User: The target is a DUF4982 domain-containing protein from Streptomyces, possibly just one domain of it: MGPRHHFHLDARGHSVTVNVEGRRRGAVELLIDGKETGRADLRGRRPLLLCGELPTDPPVTVTVDVTLEPGAPRCVAVIDGAATPMPARPF

The starting nanobody, numbered sequentially along its chain, is: QVQLQESGGGLVQPGGSLRLSCAASGSSISNIIGGWYRQAPGKQRELVAAINVYDSTVYADSVKGRFTISRDNAKNTVYLQMNSLKPEDTAVYYCTAYDHTTGKYYWGQGTQVTVSS

Modelled complex:
Amino acid sequence: MGPRHHFHLDARGHSVTVNVEGRRRGAVELLIDGKETGRADLRGRRPLLLCGELPTDPPVTVTVDVTLEPGAPRCVAVIDGAATPMPARPF
Amino acid sequence: QVQLQESGGGLVQPGGSLRLSCAASGSSISNIIGGWYRQAPGKQRELVAAINVYDSTVYADSVKGRFTISRDNAKNTVYLQMNSLKPEDTAVYYCTAYDHTTGKYYWGQGTQVTVSS
Repeated sequence: MGPRHHFHLDARGHSVTVNVEGRRRGAVELLIDGKETGRADLRGRRPLLLCGELPTDPPVTVTVDVTLEPGAPRCVAVIDGAATPMPARPF
Repeated sequence: QVQLQESGGGLVQPGGSLRLSCAASGSSISNIIGGWYRQAPGKQRELVAAINVYDSTVYADSVKGRFTISRDNAKNTVYLQMNSLKPEDTAVYYCTAYDHTTGKYYWGQGTQVTVSS
């Protein structure tokens, strides 16, 4: 089991979670309200975009940009044209 | 300051194609995430596509397989190629950019796309 990182914020009354599992061959998962809505395999250490939907009325897209290097992974959420760094959280 | 200028909108028949351009000034797009949003009359603004500095892309489900976002760093421009257009794609399309180095987010003025018989 490789390194794991967990990022979280609340937006528009919903939880947004990004899990980074493993290193070069692991995965990044996007969860909305605890349900996986996006997943990408890690390919090297390149930054990744994922998107999901906040179940608001009407629904709003969340885009996350996951930067893996240098250092520990970092994550920025973009919701309706506003960008917010996502804090790292303990598991 | 980053300024974004969209172009390439217009009237097109269903099934047609358009290519939108978003020219950036005031900063190199090699440092920014580019994106496109759209807003139809009476509807909430929605994400269409985004691209990061390493060419990772995301698309709204409604446009996957029909639209392609890309960028050209030499021209400091982000593009949206729109194929197989439908009347439901009628909207004002806005270019956006997020600059990772400053943390600032920018919007263009918008370009109208109308898909009609």

Where does it sit?

Expert: It lies across target strands carrying L49, T61, D65, V76 and V78, and their neighboring loops. The binder's CDR2 covers target P47 and L49 to C51, CDR1 meets D65, CDR3 covers V76, V78 and A83, and the framework reaches P58, T61, D80 and G81. All structures and binding effects here are computed estimates, untested by experiment.

User: Is S56F with Y59N beneficial, detrimental or neutral?

Expert: Detrimental, by prediction. Binder S56 rests against target L49 and hydrogen-bonds to its backbone, while Y59 only grazes target C51. Phenylalanine cannot make that bond, but the variant has no reliable pose, so the cause is uncertain. The start remains the running best.

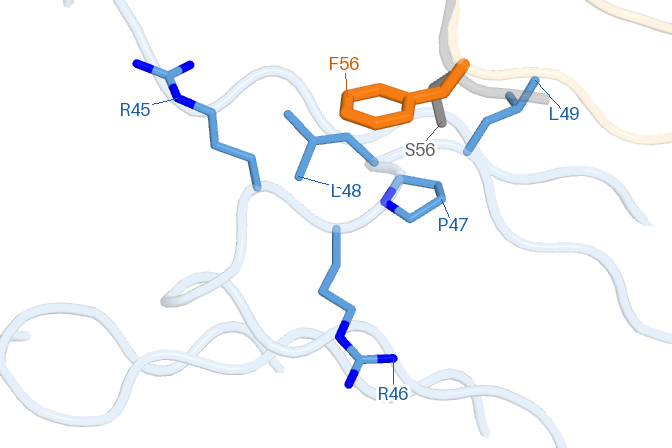
S56F near target P47, L48 and L49, with the old side chain gray, the new one orange and target residues blue. The close-ups each come from a single predicted structure, whose polar contacts are dashed; a bond that most other predictions lack is treated as absent in the text.

User: True or false: the V58A, Y105S variant binds less tightly than the running best.

Expert: False; predicted binding is roughly equal. Binder A58 keeps target L49 but loses L50 and C51. S105 trades tyrosine's packing on target V78 and G81 for hydrogen bonds to the G81 and A83 backbone, and the framework gains contact with target D80. Gains may offset losses, and neither substitution is kept.

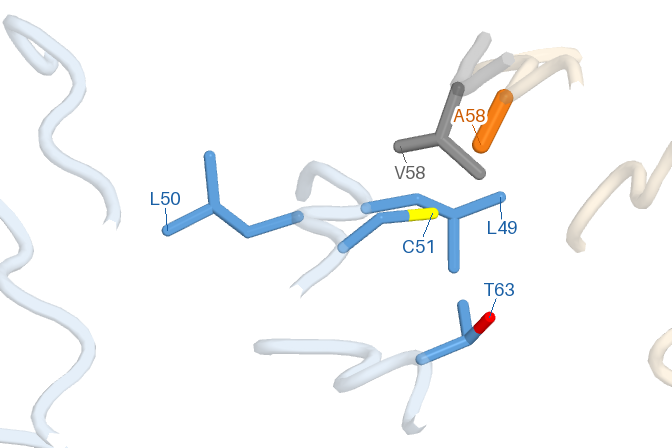
V58A beside target L49, L50 and C51.

User: Might Y105K alone be expected to bind more poorly?

Expert: Yes, much poorer binding is expected, with no dependable pose. The binder's tyrosine lies on target V78 and G81, an uncharged patch that may accommodate a long, charged lysine badly.

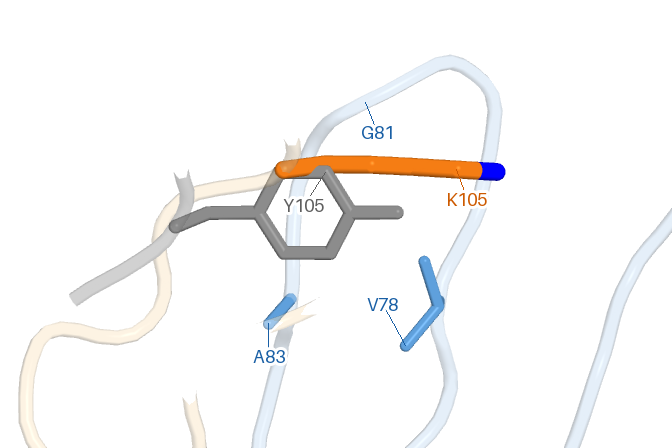
Y105K beside target V78, G81 and A83.

User: Which label fits A50I with T57D?

Expert: Strongly detrimental in the prediction. Both original binder residues only brush target L49, and the variant finds no convincing placement. Added bulk or charge near that leucine could be responsible, but the two cannot be separated.

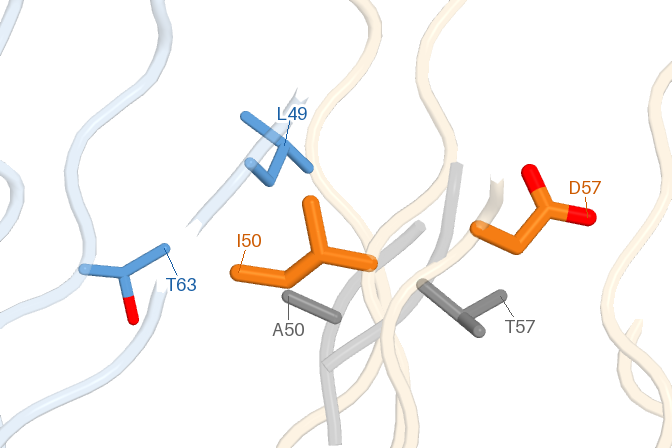
A50I and T57D near target L49 and T63.

User: True or false: Y54G weakens binding.

Expert: False; it is predicted to bind far more tightly and becomes the running best. The binder's tyrosine leans on target P47, whereas glycine hardly reaches R46 or P47. Meanwhile binder N52 gains a hydrogen bond to the P47 backbone. Removing the ring, or allowing more backbone freedom, plausibly lets CDR2 settle better.

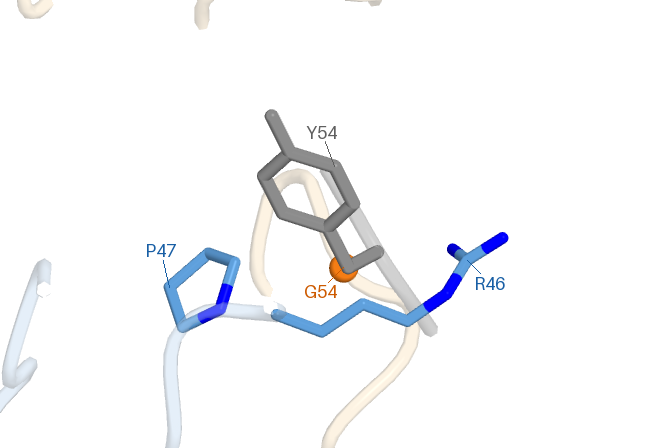
Y54G beside target R46 and P47.

User: Might G54V with Y98L bind more poorly?

Expert: Yes, far more poorly, as modeled. Binder V54 restores packing on target P47, and L98 keeps A83 but loses tyrosine's contact with V76. Binder Y37 also loses its hold on target D80 and G81, and N52 its hydrogen bond to D65. Either substitution could be disturbing the wider interface.

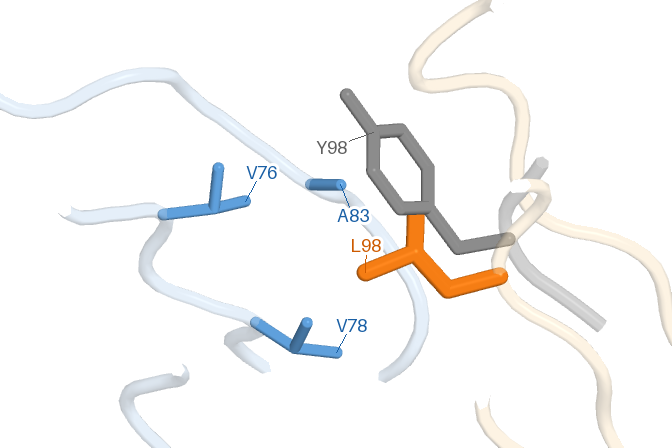
Y98L beside target V76, V78 and A83.

User: How would you label T101E with Y105T?

Expert: Beneficial, according to the prediction, and both are carried forward. Binder position 101 has no steady target contact before or after. T105 gives up tyrosine's packing and only skims target G81 to A83. Binder W107 gains contact with target D80, while N52 loses its bond to P47. A small polar residue may suit this loop, though neither substitution can take sole credit.

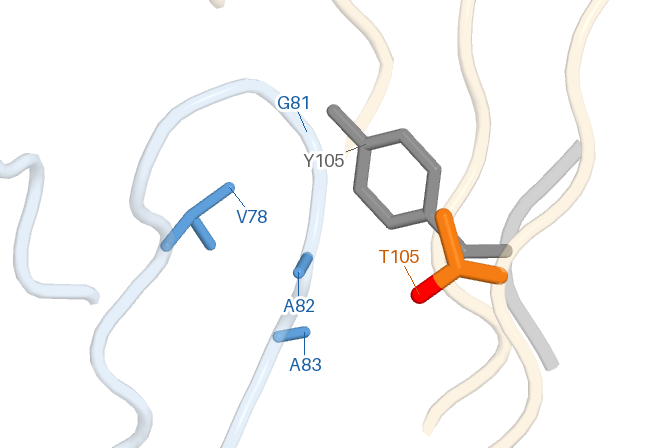
Y105T near target V78, G81, A82 and A83.

User: True or false: G103A binds less tightly than the running best.

Expert: False; computed binding is about the same. Neither glycine nor alanine at this CDR3 position touches the target consistently, which probably explains the indifference. G103 stays.

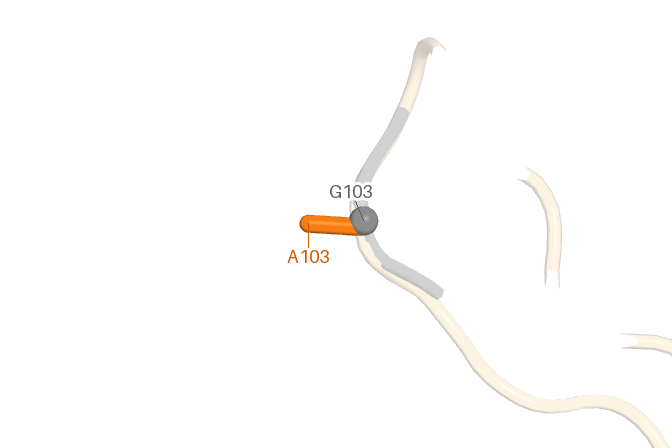
G103A, with no target residue close enough to be drawn.

User: Would S56L with Y98I be expected to bind more poorly?

Expert: Yes, weaker binding is expected. Binder L56 keeps target L48 but loses serine's packing and backbone hydrogen bond at L49. I98 keeps target A83 and swaps V76 for V78. Binder T105 now lies against target G81, apparently too little compensation.

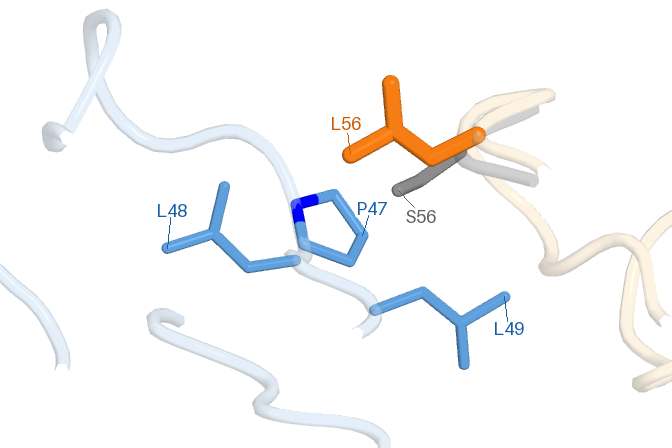
S56L beside target P47, L48 and L49.

User: Beneficial, detrimental or neutral: N52K with Y98L?

Expert: Predicted to be detrimental. Binder K52 keeps asparagine's packing on target P47, L49 and D65, replaces the D65 hydrogen bond with a salt bridge, and adds a hydrogen bond to T67. L98 shifts from target V76 to V78, keeping A83. Losing the tyrosine may outweigh the new bonds, or lysine may cost more to strip of water than it recovers.

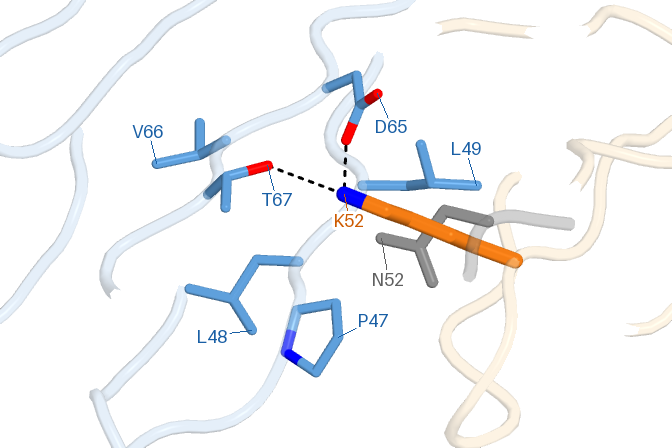
N52K among target P47, L49, D65 and T67.

User: True or false: I33R with N52R weakens binding.

Expert: True, and the predicted loss is large. Binder I33 and N52 both meet target D65, with N52 also against P47 and L49. Arginines might seem natural partners for an aspartate, but no trustworthy pose emerges. Two long cations may crowd this partly hydrophobic spot.

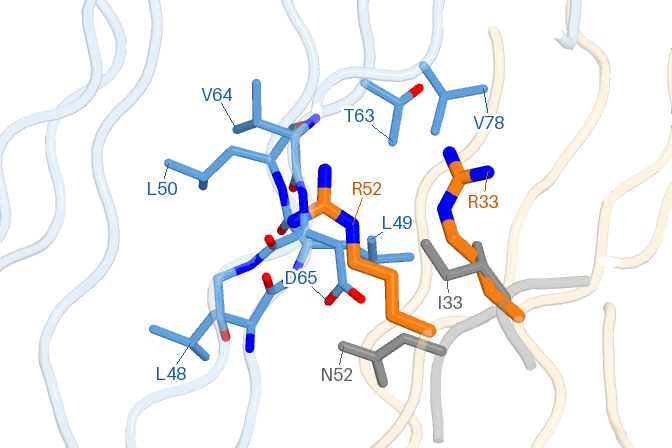
N52R and I33R laid onto the earlier design's pose, near target L49, T63, D65 and V78.

User: Might I33L bind more poorly?

Expert: No; it should bind better, and it becomes the running best. Leucine keeps the binder's contact with target D65 and adds L49, although binder W107 loses D80. Branching one carbon farther from the backbone seems to give a better hydrophobic fit at the same size.

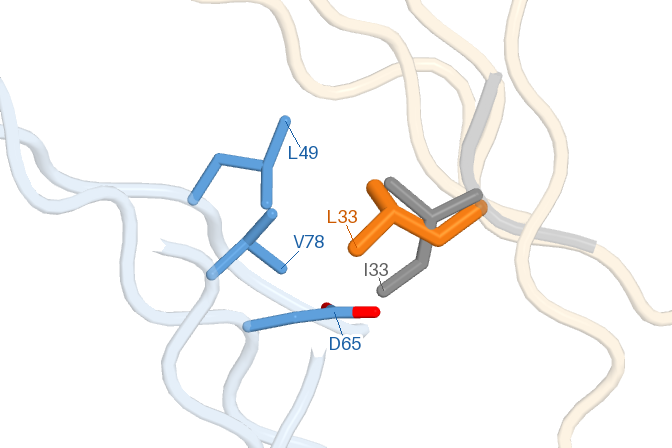
I33L beside target L49, D65 and V78.

User: What label goes with I32W and S56E?

Expert: Beneficial in the model, so both are kept. Binder position 32 makes no lasting target contact either way. E56 loses serine's packing and backbone hydrogen bond, only brushing target R43 and P47 to L49, and binder N52 loses contact with P47. Attraction to R43 is conceivable, but the contacts do not explain the gain.

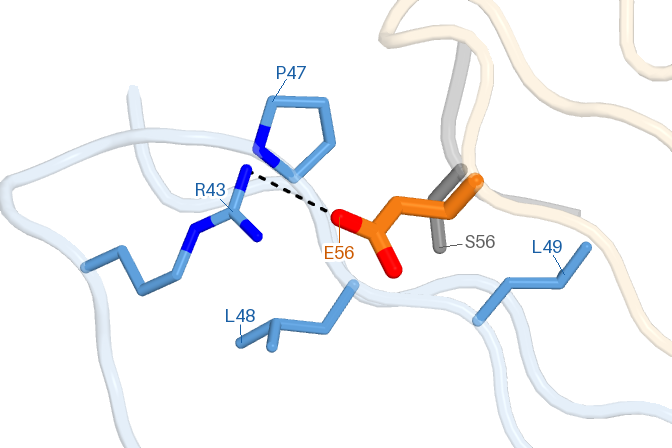
S56E near target R43, P47, L48 and L49.

User: True or false: Y98V with T105V binds less tightly.

Expert: True, by prediction. Binder V105 sits more firmly on target G81 to A83 than threonine does, and H100 gains contact with target D65. However, V98 loses target V76 and scarcely reaches V78 or A83. Every variant replacing Y98 fares worse, suggesting the ring matters, though each includes a second substitution.

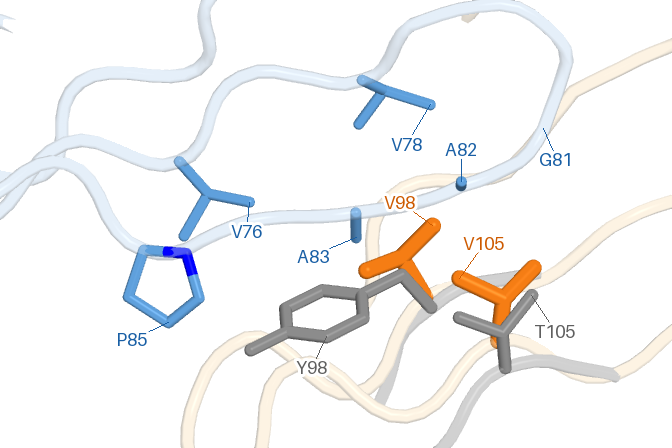
T105V and Y98V near target V76, V78, G81 and A83.

User: Might L33I with V58R be expected to bind more poorly?

Expert: Yes, poorer binding is expected. Binder I33 keeps target D65 but trades L49 for V76. R58 keeps target L49 and C51 and hydrogen-bonds to the L49 backbone, but loses L50. Binder E56 and H100 gain contacts with target L48 and V76, respectively. Undoing the favorable leucine could account for the decline, so arginine's role is unclear.

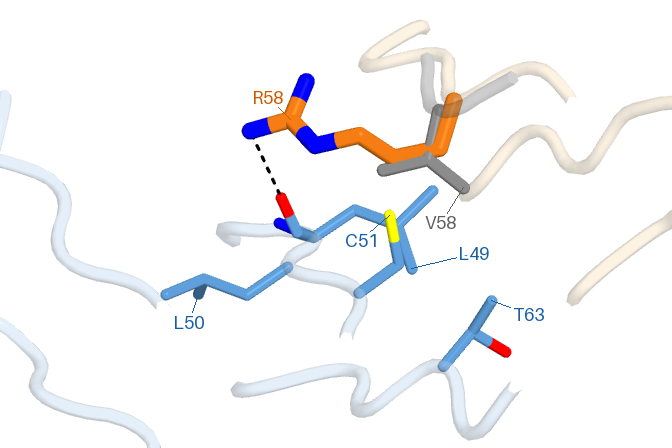
V58R beside target L49, L50 and C51.

User: Which label fits L33R?

Expert: Strongly detrimental in the prediction, with no credible pose. The binder's leucine spans target L49 and D65. This single substitution suggests that position 33 needs a compact hydrophobic group, despite the nearby acid.

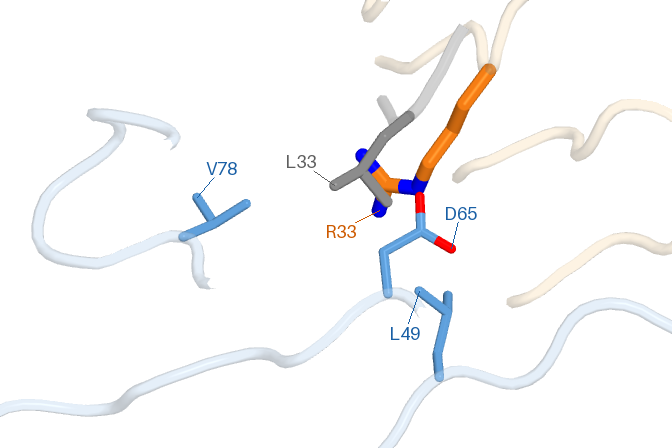
L33R beside target L49, D65 and V78.

User: Which design is best overall?

Expert: The one carrying I32W, I33L, Y54G, S56E, T101E and Y105T. It has a confidently modeled interface and is predicted to bind far better than the start: QVQLQESGGGLVQPGGSLRLSCAASGSSISNWLGGWYRQAPGKQRELVAAINVGDETVYADSVKGRFTISRDNAKNTVYLQMNSLKPEDTAVYYCTAYDHETGKTYWGQGTQVTVSS

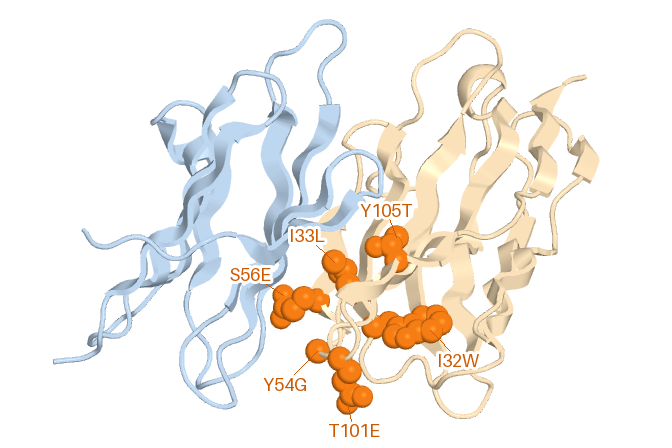
The final complex, with the target pale blue, the binder pale orange and side chains that differ from the start as orange spheres.

User: What does this target want from a binder?

Expert: The predictions favor hydrophobic cover for target L49, supplied by binder L33 and V58, with N52 alongside. Binder N52 and H100 hydrogen-bond to target D65, V53 meets P47, and Y98 lays its aromatic ring over V76 and A83. In the framework, which no substitution probes, binder R45 forms a salt bridge with target D80, Y37 and W107 hold G81, Q44 meets P58, and L47 meets T61.

The clearest predicted preferences in the binder are leucine at 33 and glycine at 54. Paired substitutions more tentatively favor keeping N52 and Y98, with a small polar residue at 105 and a polar or acidic one at 56. The predictions argue against arginine at 33 and lysine at 105 and, less certainly, against long cations at 52, large hydrophobic residues at 56 and the A50I, T57D pair.